Scientist: What surface does this nanobody cover on its target, an AlpA family transcriptional regulator? Here are the sequences, each numbered sequentially rather than by an antibody scheme.

Target: MGYDGRVKRYLSITEAAERAGLSRNTVKAYVKVPGRFPKPDAKIGRVQGWLPQTIDSWMKQRSK

Starting nanobody: QVQLQESGGGLVQAGGSLRLSCAVSGSISSIDFLGWYRQAPGKQREFVASIDRNGNTYYRDSVKGRFTISRDNAKNTVYLQMNSLKPEDTAVYYCNAAQLARPGSDEPKDYWGQGTQVTVSS

Computed backbone of the complex, before any changes:
Amino acid sequence: MGYDGRVKRYLSITEAAERAGLSRNTVKAYVKVPGRFPKPDAKIGRVQGWLPQTIDSWMKQRSK
Amino acid sequence: QVQLQESGGGLVQAGGSLRLSCAVSGSISSIDFLGWYRQAPGKQREFVASIDRNGNTYYRDSVKGRFTISRDNAKNTVYLQMNSLKPEDTAVYYCNAAQLARPGSDEPKDYWGQGTQVTVSS
Repeated sequence: MGYDGRVKRYLSITEAAERAGLSRNTVKAYVKVPGRFPKPDAKIGRVQGWLPQTIDSWMKQRSK
Repeated sequence: QVQLQESGGGLVQAGGSLRLSCAVSGSISSIDFLGWYRQAPGKQREFVASIDRNGNTYYRDSVKGRFTISRDNAKNTVYLQMNSLKPEDTAVYYCNAAQLARPGSDEPKDYWGQGTQVTVSS
């Protein structure tokens, strides 16, 4: 039995921090302040997730 | 090195208005956000408003529609226009300049002023 479904792969806050080259504590602090970090792409209860593309785009905007 | 000096605080009746100013000096080119936080006695400092390099503004929900942040680049000054003030807005207001960490470099910096008292009487 086969099916073709793409499962979106959300990064946890820890994985998002690793991808951005930042500590988890830095990202946790940024998430609390509007505009300092991208809004999560998914939220289930209190758990937040980001698509890798969201983090990559954010990094491009912040590089010199 | 960034220096911040707030002014414009004071005592005002509920429903009144105040305009806070923050003069910014030093190495300003590295700053990603300018903004305002506030702290009431016995409470944690809380975010109020900020403005980024592109002029986008951000507000705490409880002040949206009443407070407006703006900047004057010629004077290196950021302003907080506070209208329809409520006793709950009573706090010391701090100017903040934030240099966010760059990708691959975990060196964020925040600079703070000494604060200006805002007291709203009922």

Colleague: It covers a patch of helices and loops. The binder's F33, F47 and Y58 lie against the target's loop from V33 to R36, with N96 and D110 engaging R36. CDR3 extends across the target's S23, T26, Y30, M59 and R62, and the binder's D32 also pairs with R62. All structures and binding changes here are computed, and none is confirmed by measurement.

Scientist: Would the CDR3 swaps L100M+R102Y make it bind any differently?

Colleague: Yes, it is predicted to bind more strongly, so this variant becomes the current lead. The binder's R102 sits near the target's R62, positive against positive, whereas Y102 rests against it. M100 keeps leucine's contact with the target's Y30 and R36 but gives up R62, and the binder's D106 loses some hydrogen bonds. Relieving the repulsion may help, though neither swap is tested alone.

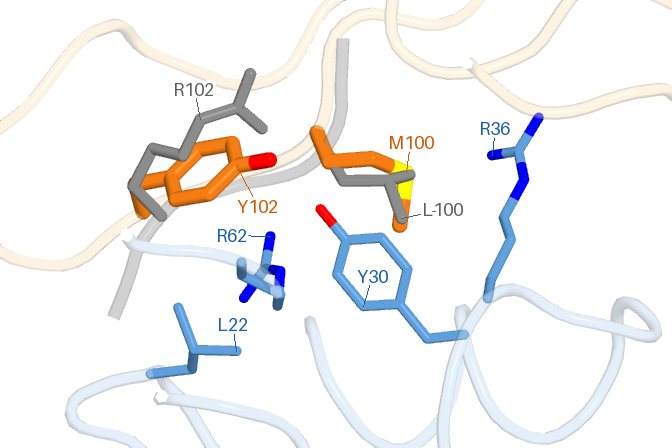
L100M+R102Y beside the target's Y30, R36 and R62, with old side chains gray, new ones orange and target residues blue. The close-ups each come from a single predicted structure, whose polar contacts are dashed; the text follows the consensus of the predictions, so the two can differ.

Scientist: Is P103T, also in CDR3, a gain-of-affinity swap?

Colleague: No, it reduces predicted affinity. Proline rests on the target's G21, and threonine adds hydrogen bonds to the backbone of G21 and L22. But the pose shifts: the binder's M100 leaves R36, and its A101 loses backbone hydrogen bonds to Y30 and R62. The new bonds apparently don't repay that loss.

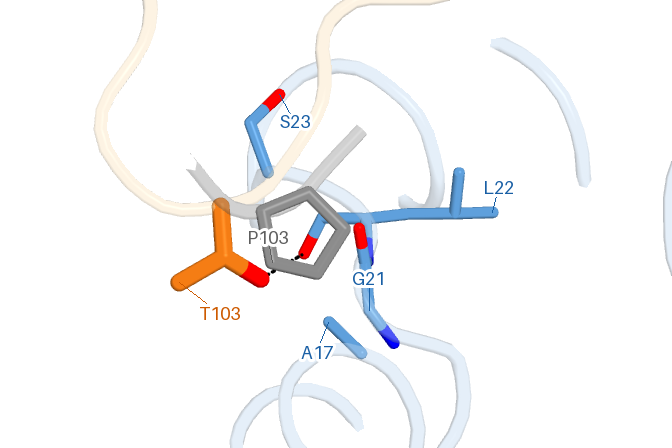
P103T near the target's G21, L22 and S23, with the old binder laid onto the new pose.

Scientist: How does F33R+Y58F, in CDR1 and CDR2, affect affinity?

Colleague: Predicted affinity falls sharply, and no reliable pose emerges. In the current lead, F33 lies against the target's G35 and R36, and Y58 against P34 and G35. An arginine beside R36 could be repelled, but I can't separate that from the loss of tyrosine's hydroxyl.

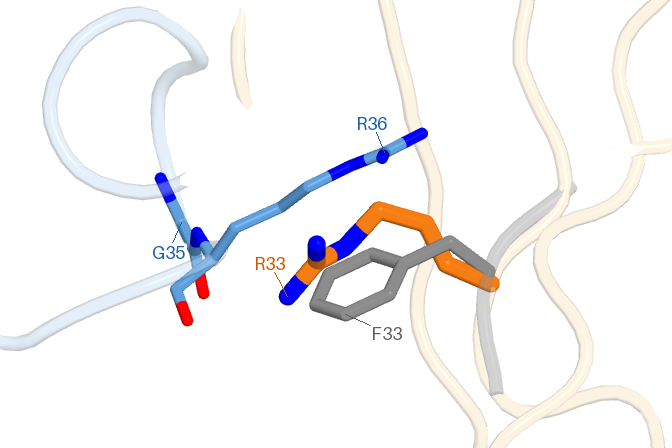
F33R near the target's G35 and R36, with the variant laid onto the earlier pose.

Scientist: Does Y102Q make the association less stable?

Colleague: No, predicted stability is about the same, and the current lead stays. Glutamine only brushes the target's G21, L22 and R62, where tyrosine leans on R62. The ring seems dispensable in this setting, and both residues avoid the original positive charge.

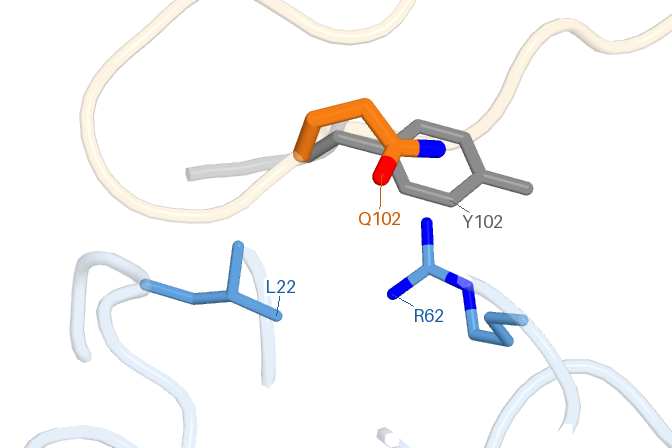
Y102Q beside the target's L22 and R62.

Scientist: Would P103T+G104R+S105Y bind differently from the current lead?

Colleague: Yes, more strongly in the prediction, and all three swaps carry forward. The binder's G104 has no lasting contact, but R104 lies against the target's L22 and forms a backbone-to-backbone hydrogen bond with G21. T103 only grazes those residues, and Y105, like serine, makes no stable contact. Since P103T alone is unfavorable, its new neighbors appear to make the difference, plausibly through R104.

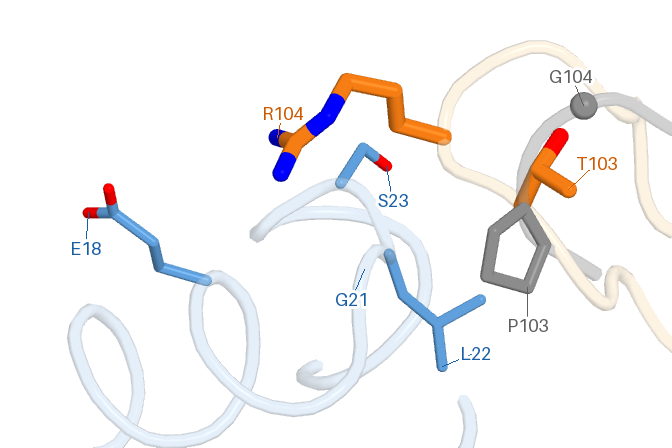
P103T and G104R near the target's E18, G21, L22 and S23, with the old binder laid onto the new pose.

Scientist: Does S50V+A101V bring a gain in affinity?

Colleague: No, predicted affinity drops steeply, with no dependable pose. The binder's S50, in CDR2, just reaches the target's P34, while A101 bonds through its backbone to Y30 and R62. A branched valine might crowd that close approach, though either swap could be responsible.

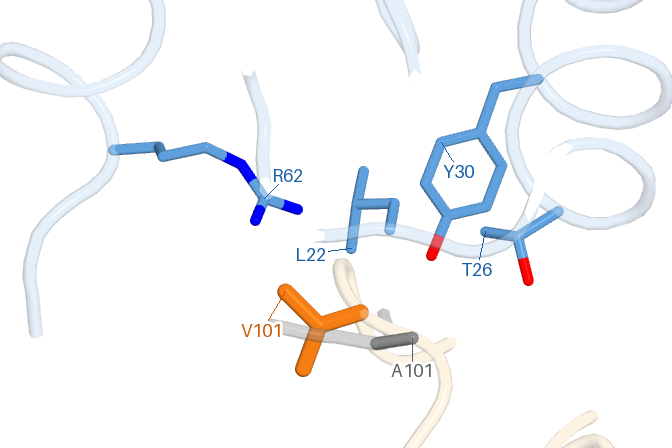
A101V among the target's L22, T26, Y30 and R62, with the variant laid onto the earlier pose.

Scientist: What is the effect of Y58V+Y102I on affinity?

Colleague: It is predicted to decrease. V58 still meets the target's P34 but misses G35, and I102 leaves R62 and only skims G21 and L22. The binder's P108 gains contact with T26. Both replacements are smaller than tyrosine, so lost coverage is a reasonable explanation.

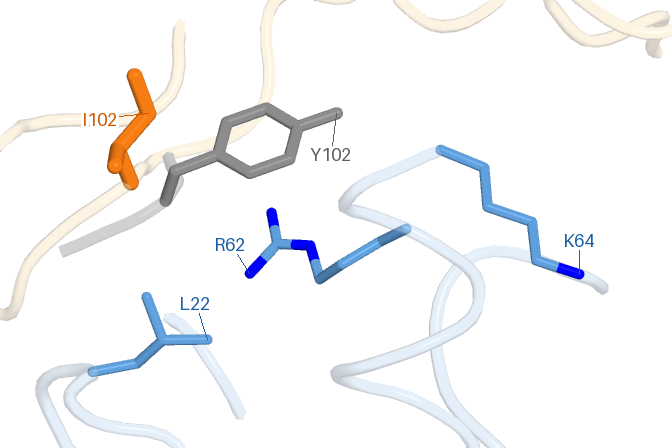
Y102I near the target's L22, R62 and K64.

Scientist: Does Y58R+A101M destabilize the association?

Colleague: Yes, the modelled association is far less stable, and the binder has no convincing placement. The swaps remove the ring covering the target's P34 and G35 and put a long side chain where alanine sits close to Y30 and R62. Either could be disruptive.

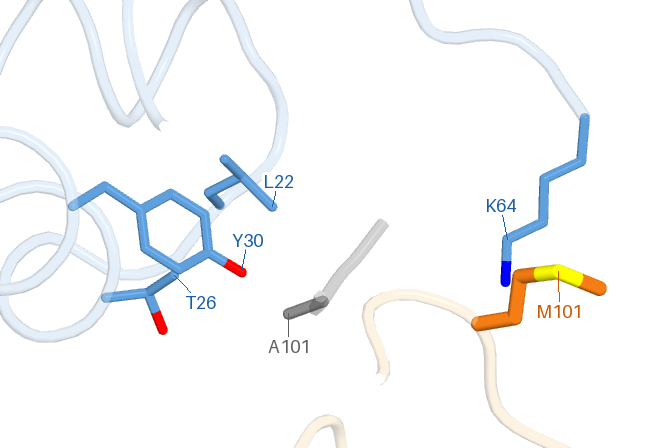
A101M near the target's L22, T26 and Y30, with the variant laid onto the earlier pose.

Scientist: Would P108G, in CDR3, change how the binder holds the target?

Colleague: Yes, it is predicted to hold more strongly, making this the current lead. Proline touches the target's Y30, while glycine has no persistent contact, so the contacts don't explain the gain. Perhaps a more flexible backbone lets the rest of CDR3 settle better.

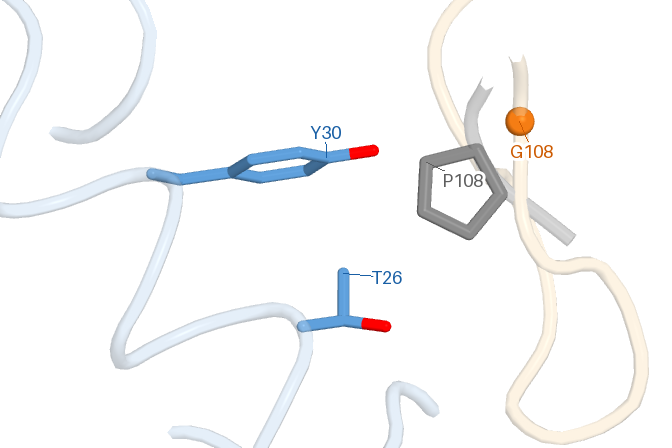
P108G beside the target's T26 and Y30.

Scientist: Is R53Q, in CDR2, a gain-of-affinity swap?

Colleague: No, predicted affinity is essentially unchanged, so R53 stays. Neither residue keeps in contact with the target, which may be why removing the charge matters little.

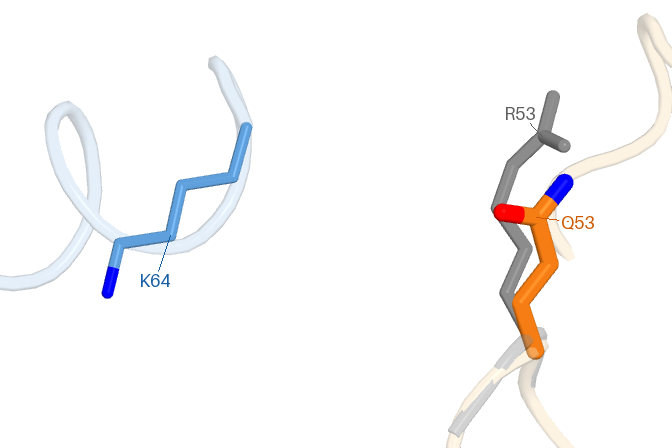
R53Q shown with the target's K64.

Scientist: How would you evaluate D32Y+Y102E+D110Y?

Colleague: Computed affinity decreases greatly, and the pose becomes uncertain. The binder's D32 has no regular contact in the current lead, Y102 lies against the target's R62, and D110 forms a salt bridge with R36. Tyrosine can't supply that negative charge, so D110Y is a natural suspect, but it isn't isolated.

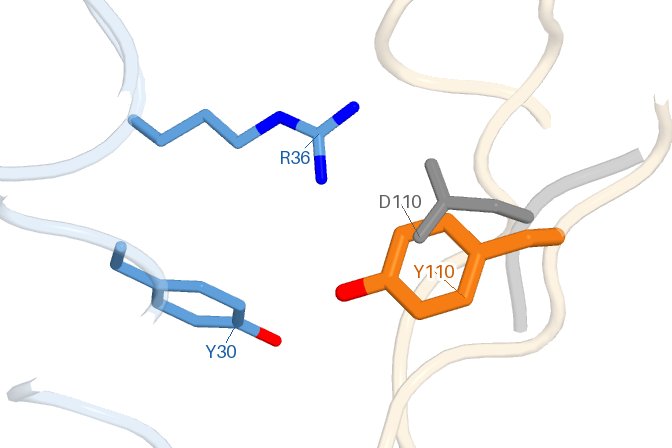
D110Y near the target's Y30 and R36, with the variant laid onto the earlier pose.

Scientist: Does Y102N make the association less stable?

Colleague: Yes, it is predicted to be less stable. Asparagine trades tyrosine's contact with the target's R62 for glancing ones, and the binder's R104 loses the packing against G21 that it has in the current lead. Glutamine is tolerated with similarly light contacts, so asparagine's shorter reach or the since-altered loop may matter.

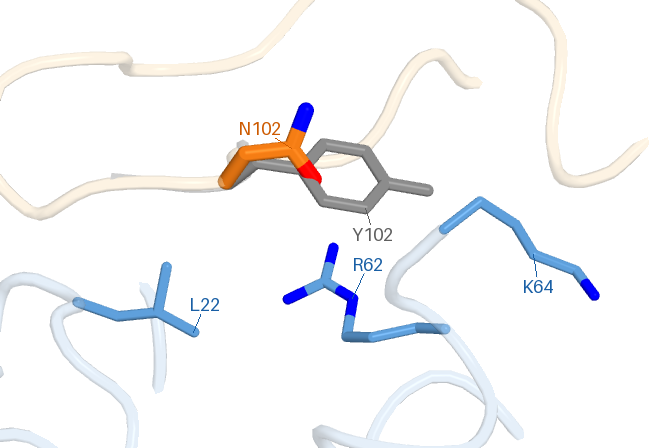
Y102N near the target's L22, R62 and K64.

Scientist: Would R104D+D106E bind any differently?

Colleague: Yes, more weakly by prediction. D104 keeps the backbone bond to the target's G21 and the contact with L22, but no longer nestles against G21. E106, like aspartate, hardly reaches T26. The shorter side chain at 104, or its negative charge near the target's E18, could be the cost.

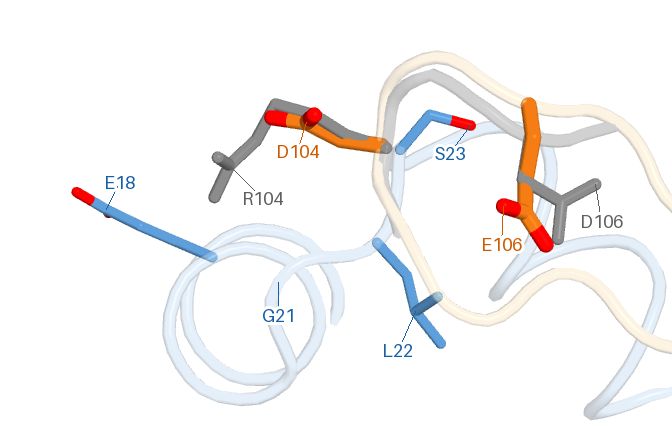
R104D+D106E near the target's E18, G21, L22 and S23.

Scientist: Does D32P, in CDR1, improve affinity?

Colleague: No, it greatly reduces predicted affinity. Neither residue holds a contact with the target, and the only visible loss is the binder's R104 packing against G21. That hardly explains so large a drop. Proline restricts the backbone and might distort CDR1 just beside F33.

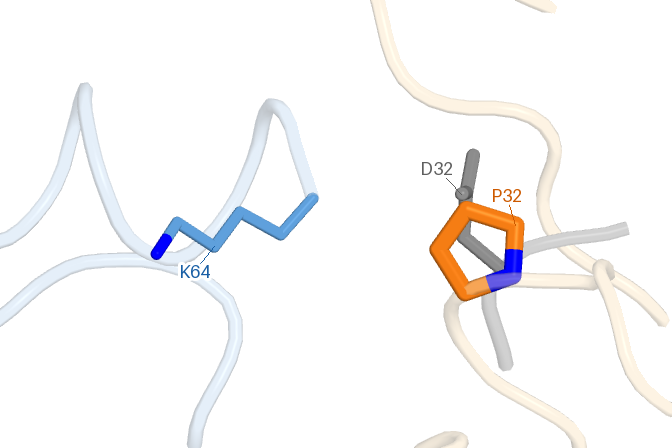
D32P shown with the target's K64.

Scientist: What does Y102R+D106L+D110H do to affinity?

Colleague: Predicted affinity decreases sharply, leaving no trustworthy pose. R102 restores a positive charge where tyrosine meets the target's R62, H110 removes the acid paired with R36, and L106 replaces an aspartate that grazes T26. Both arginines plausibly face worse partners, though the blame can't be divided.

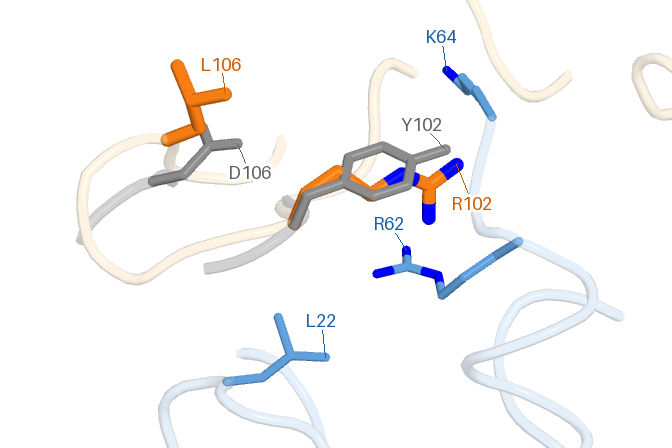
Y102R and D106L with the target's L22, R62 and K64, the variant laid onto the earlier pose.

Scientist: Is the association less stable with T103I?

Colleague: Yes, in the model it is. Both residues only brush the target's G21 and L22, but with isoleucine the neighboring R104 stops packing against G21. The bulkier, nonpolar side chain may nudge the loop out of place.

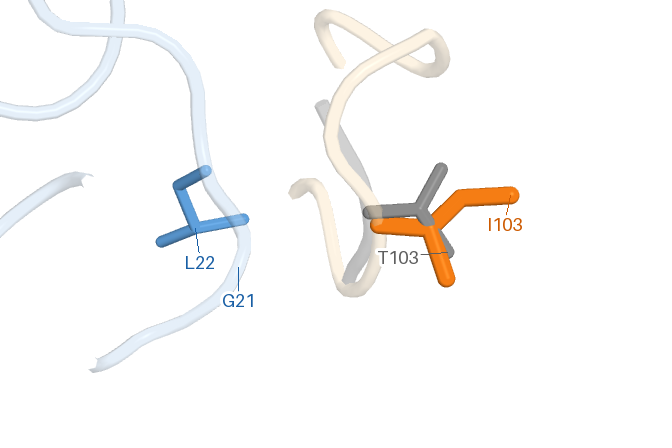
T103I beside the target's G21 and L22.

Scientist: Would R104N bind differently from the current lead?

Colleague: Yes, it is expected to bind more weakly. Asparagine keeps the backbone bond to the target's G21, stays against L22 and adds S23, but loses the packing with G21. Since this neutral residue also falls short, repulsion isn't needed to explain the aspartate variant. Arginine's length or positive charge seems useful here.

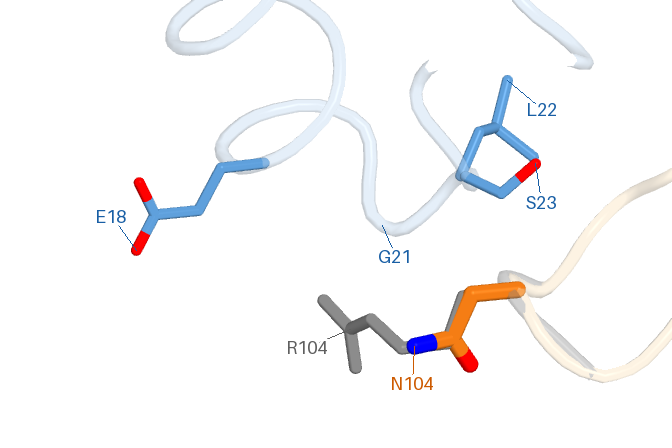
R104N near the target's E18, G21, L22 and S23.

Scientist: Is Y102W+T103L+D106L a gain for affinity?

Colleague: No, predicted affinity is much lower. Tryptophan keeps contact with the target's R62 and adds S63, while L103 remains marginal at G21 and L22. L106 loses aspartate's faint touch on T26, and the binder's R104 again loses its packing with G21. The added bulk may unsettle the loop, but no single swap can be blamed.

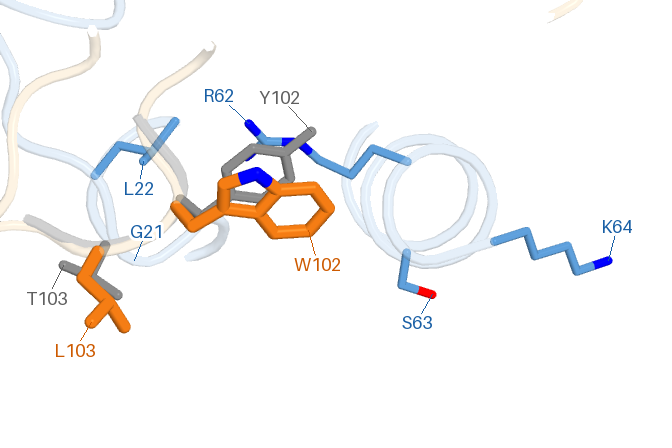
Y102W and T103L near the target's G21, L22, R62 and S63.

Scientist: And how does Y58R alone affect affinity?

Colleague: Predicted affinity decreases steeply. Arginine still reaches the target's P34 and G35, but the binder's framework residue F47 loses V33. A flexible, charged chain probably suits this proline and glycine surface less well than a flat ring. This swap could also account for much of the drop with Y58R+A101M.

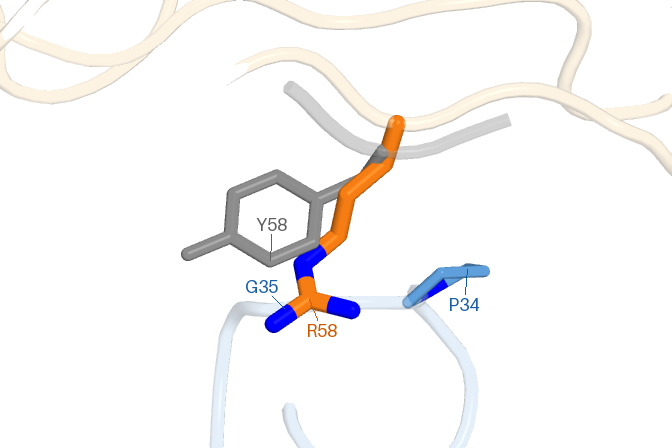
Y58R beside the target's P34 and G35.

Scientist: Which design comes out best overall?

Colleague: The one carrying L100M+R102Y+P103T+G104R+S105Y+P108G, all in CDR3. It is predicted to bind far more strongly than the starting nanobody, with a confidently modelled interface.

Final nanobody: QVQLQESGGGLVQAGGSLRLSCAVSGSISSIDFLGWYRQAPGKQREFVASIDRNGNTYYRDSVKGRFTISRDNAKNTVYLQMNSLKPEDTAVYYCNAAQMAYTRYDEGKDYWGQGTQVTVSS

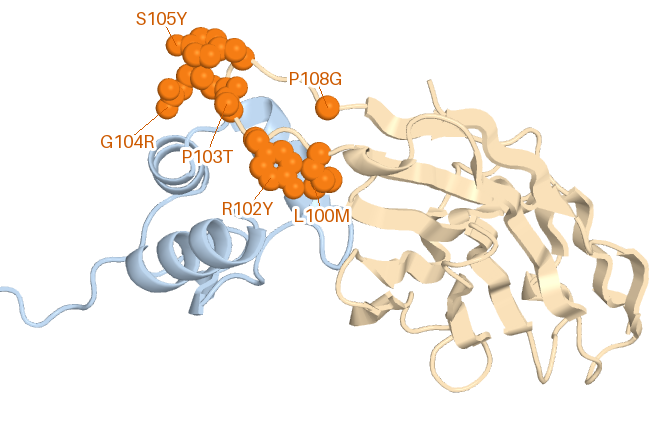
The whole final complex, with the target pale blue, the binder pale orange and side chains that differ from the start as orange spheres.

Scientist: So what does this target want from a binder?

Colleague: The predictions favor aromatic rings against its V33 to R36 loop, supplied by the binder's F33, F47 and Y58, with the clearest evidence for Y58. The target's R36 takes a hydrogen bond from N96 and a salt bridge from D110, while M100 lies against it and Y30. A small A101 keeps its backbone bonded to the target's Y30 and R62, though swaps at 101 and 110 only come in combinations.

Beside the target's R62, they favor an uncharged residue at binder position 102, with tyrosine retained and glutamine comparable in an earlier lead. At the target's G21 and L22, they favor the long, positive R104, accompanied by threonine at 103 and glycine at 108.

They argue against positive charge facing the target's arginines, arginine at binder position 58, bulky nonpolar residues at 103, short replacements at 104 and proline at 32. Extra contacts can accompany weaker predicted binding, so favor changes that preserve the backbone hydrogen bonds and the fit of the whole loop.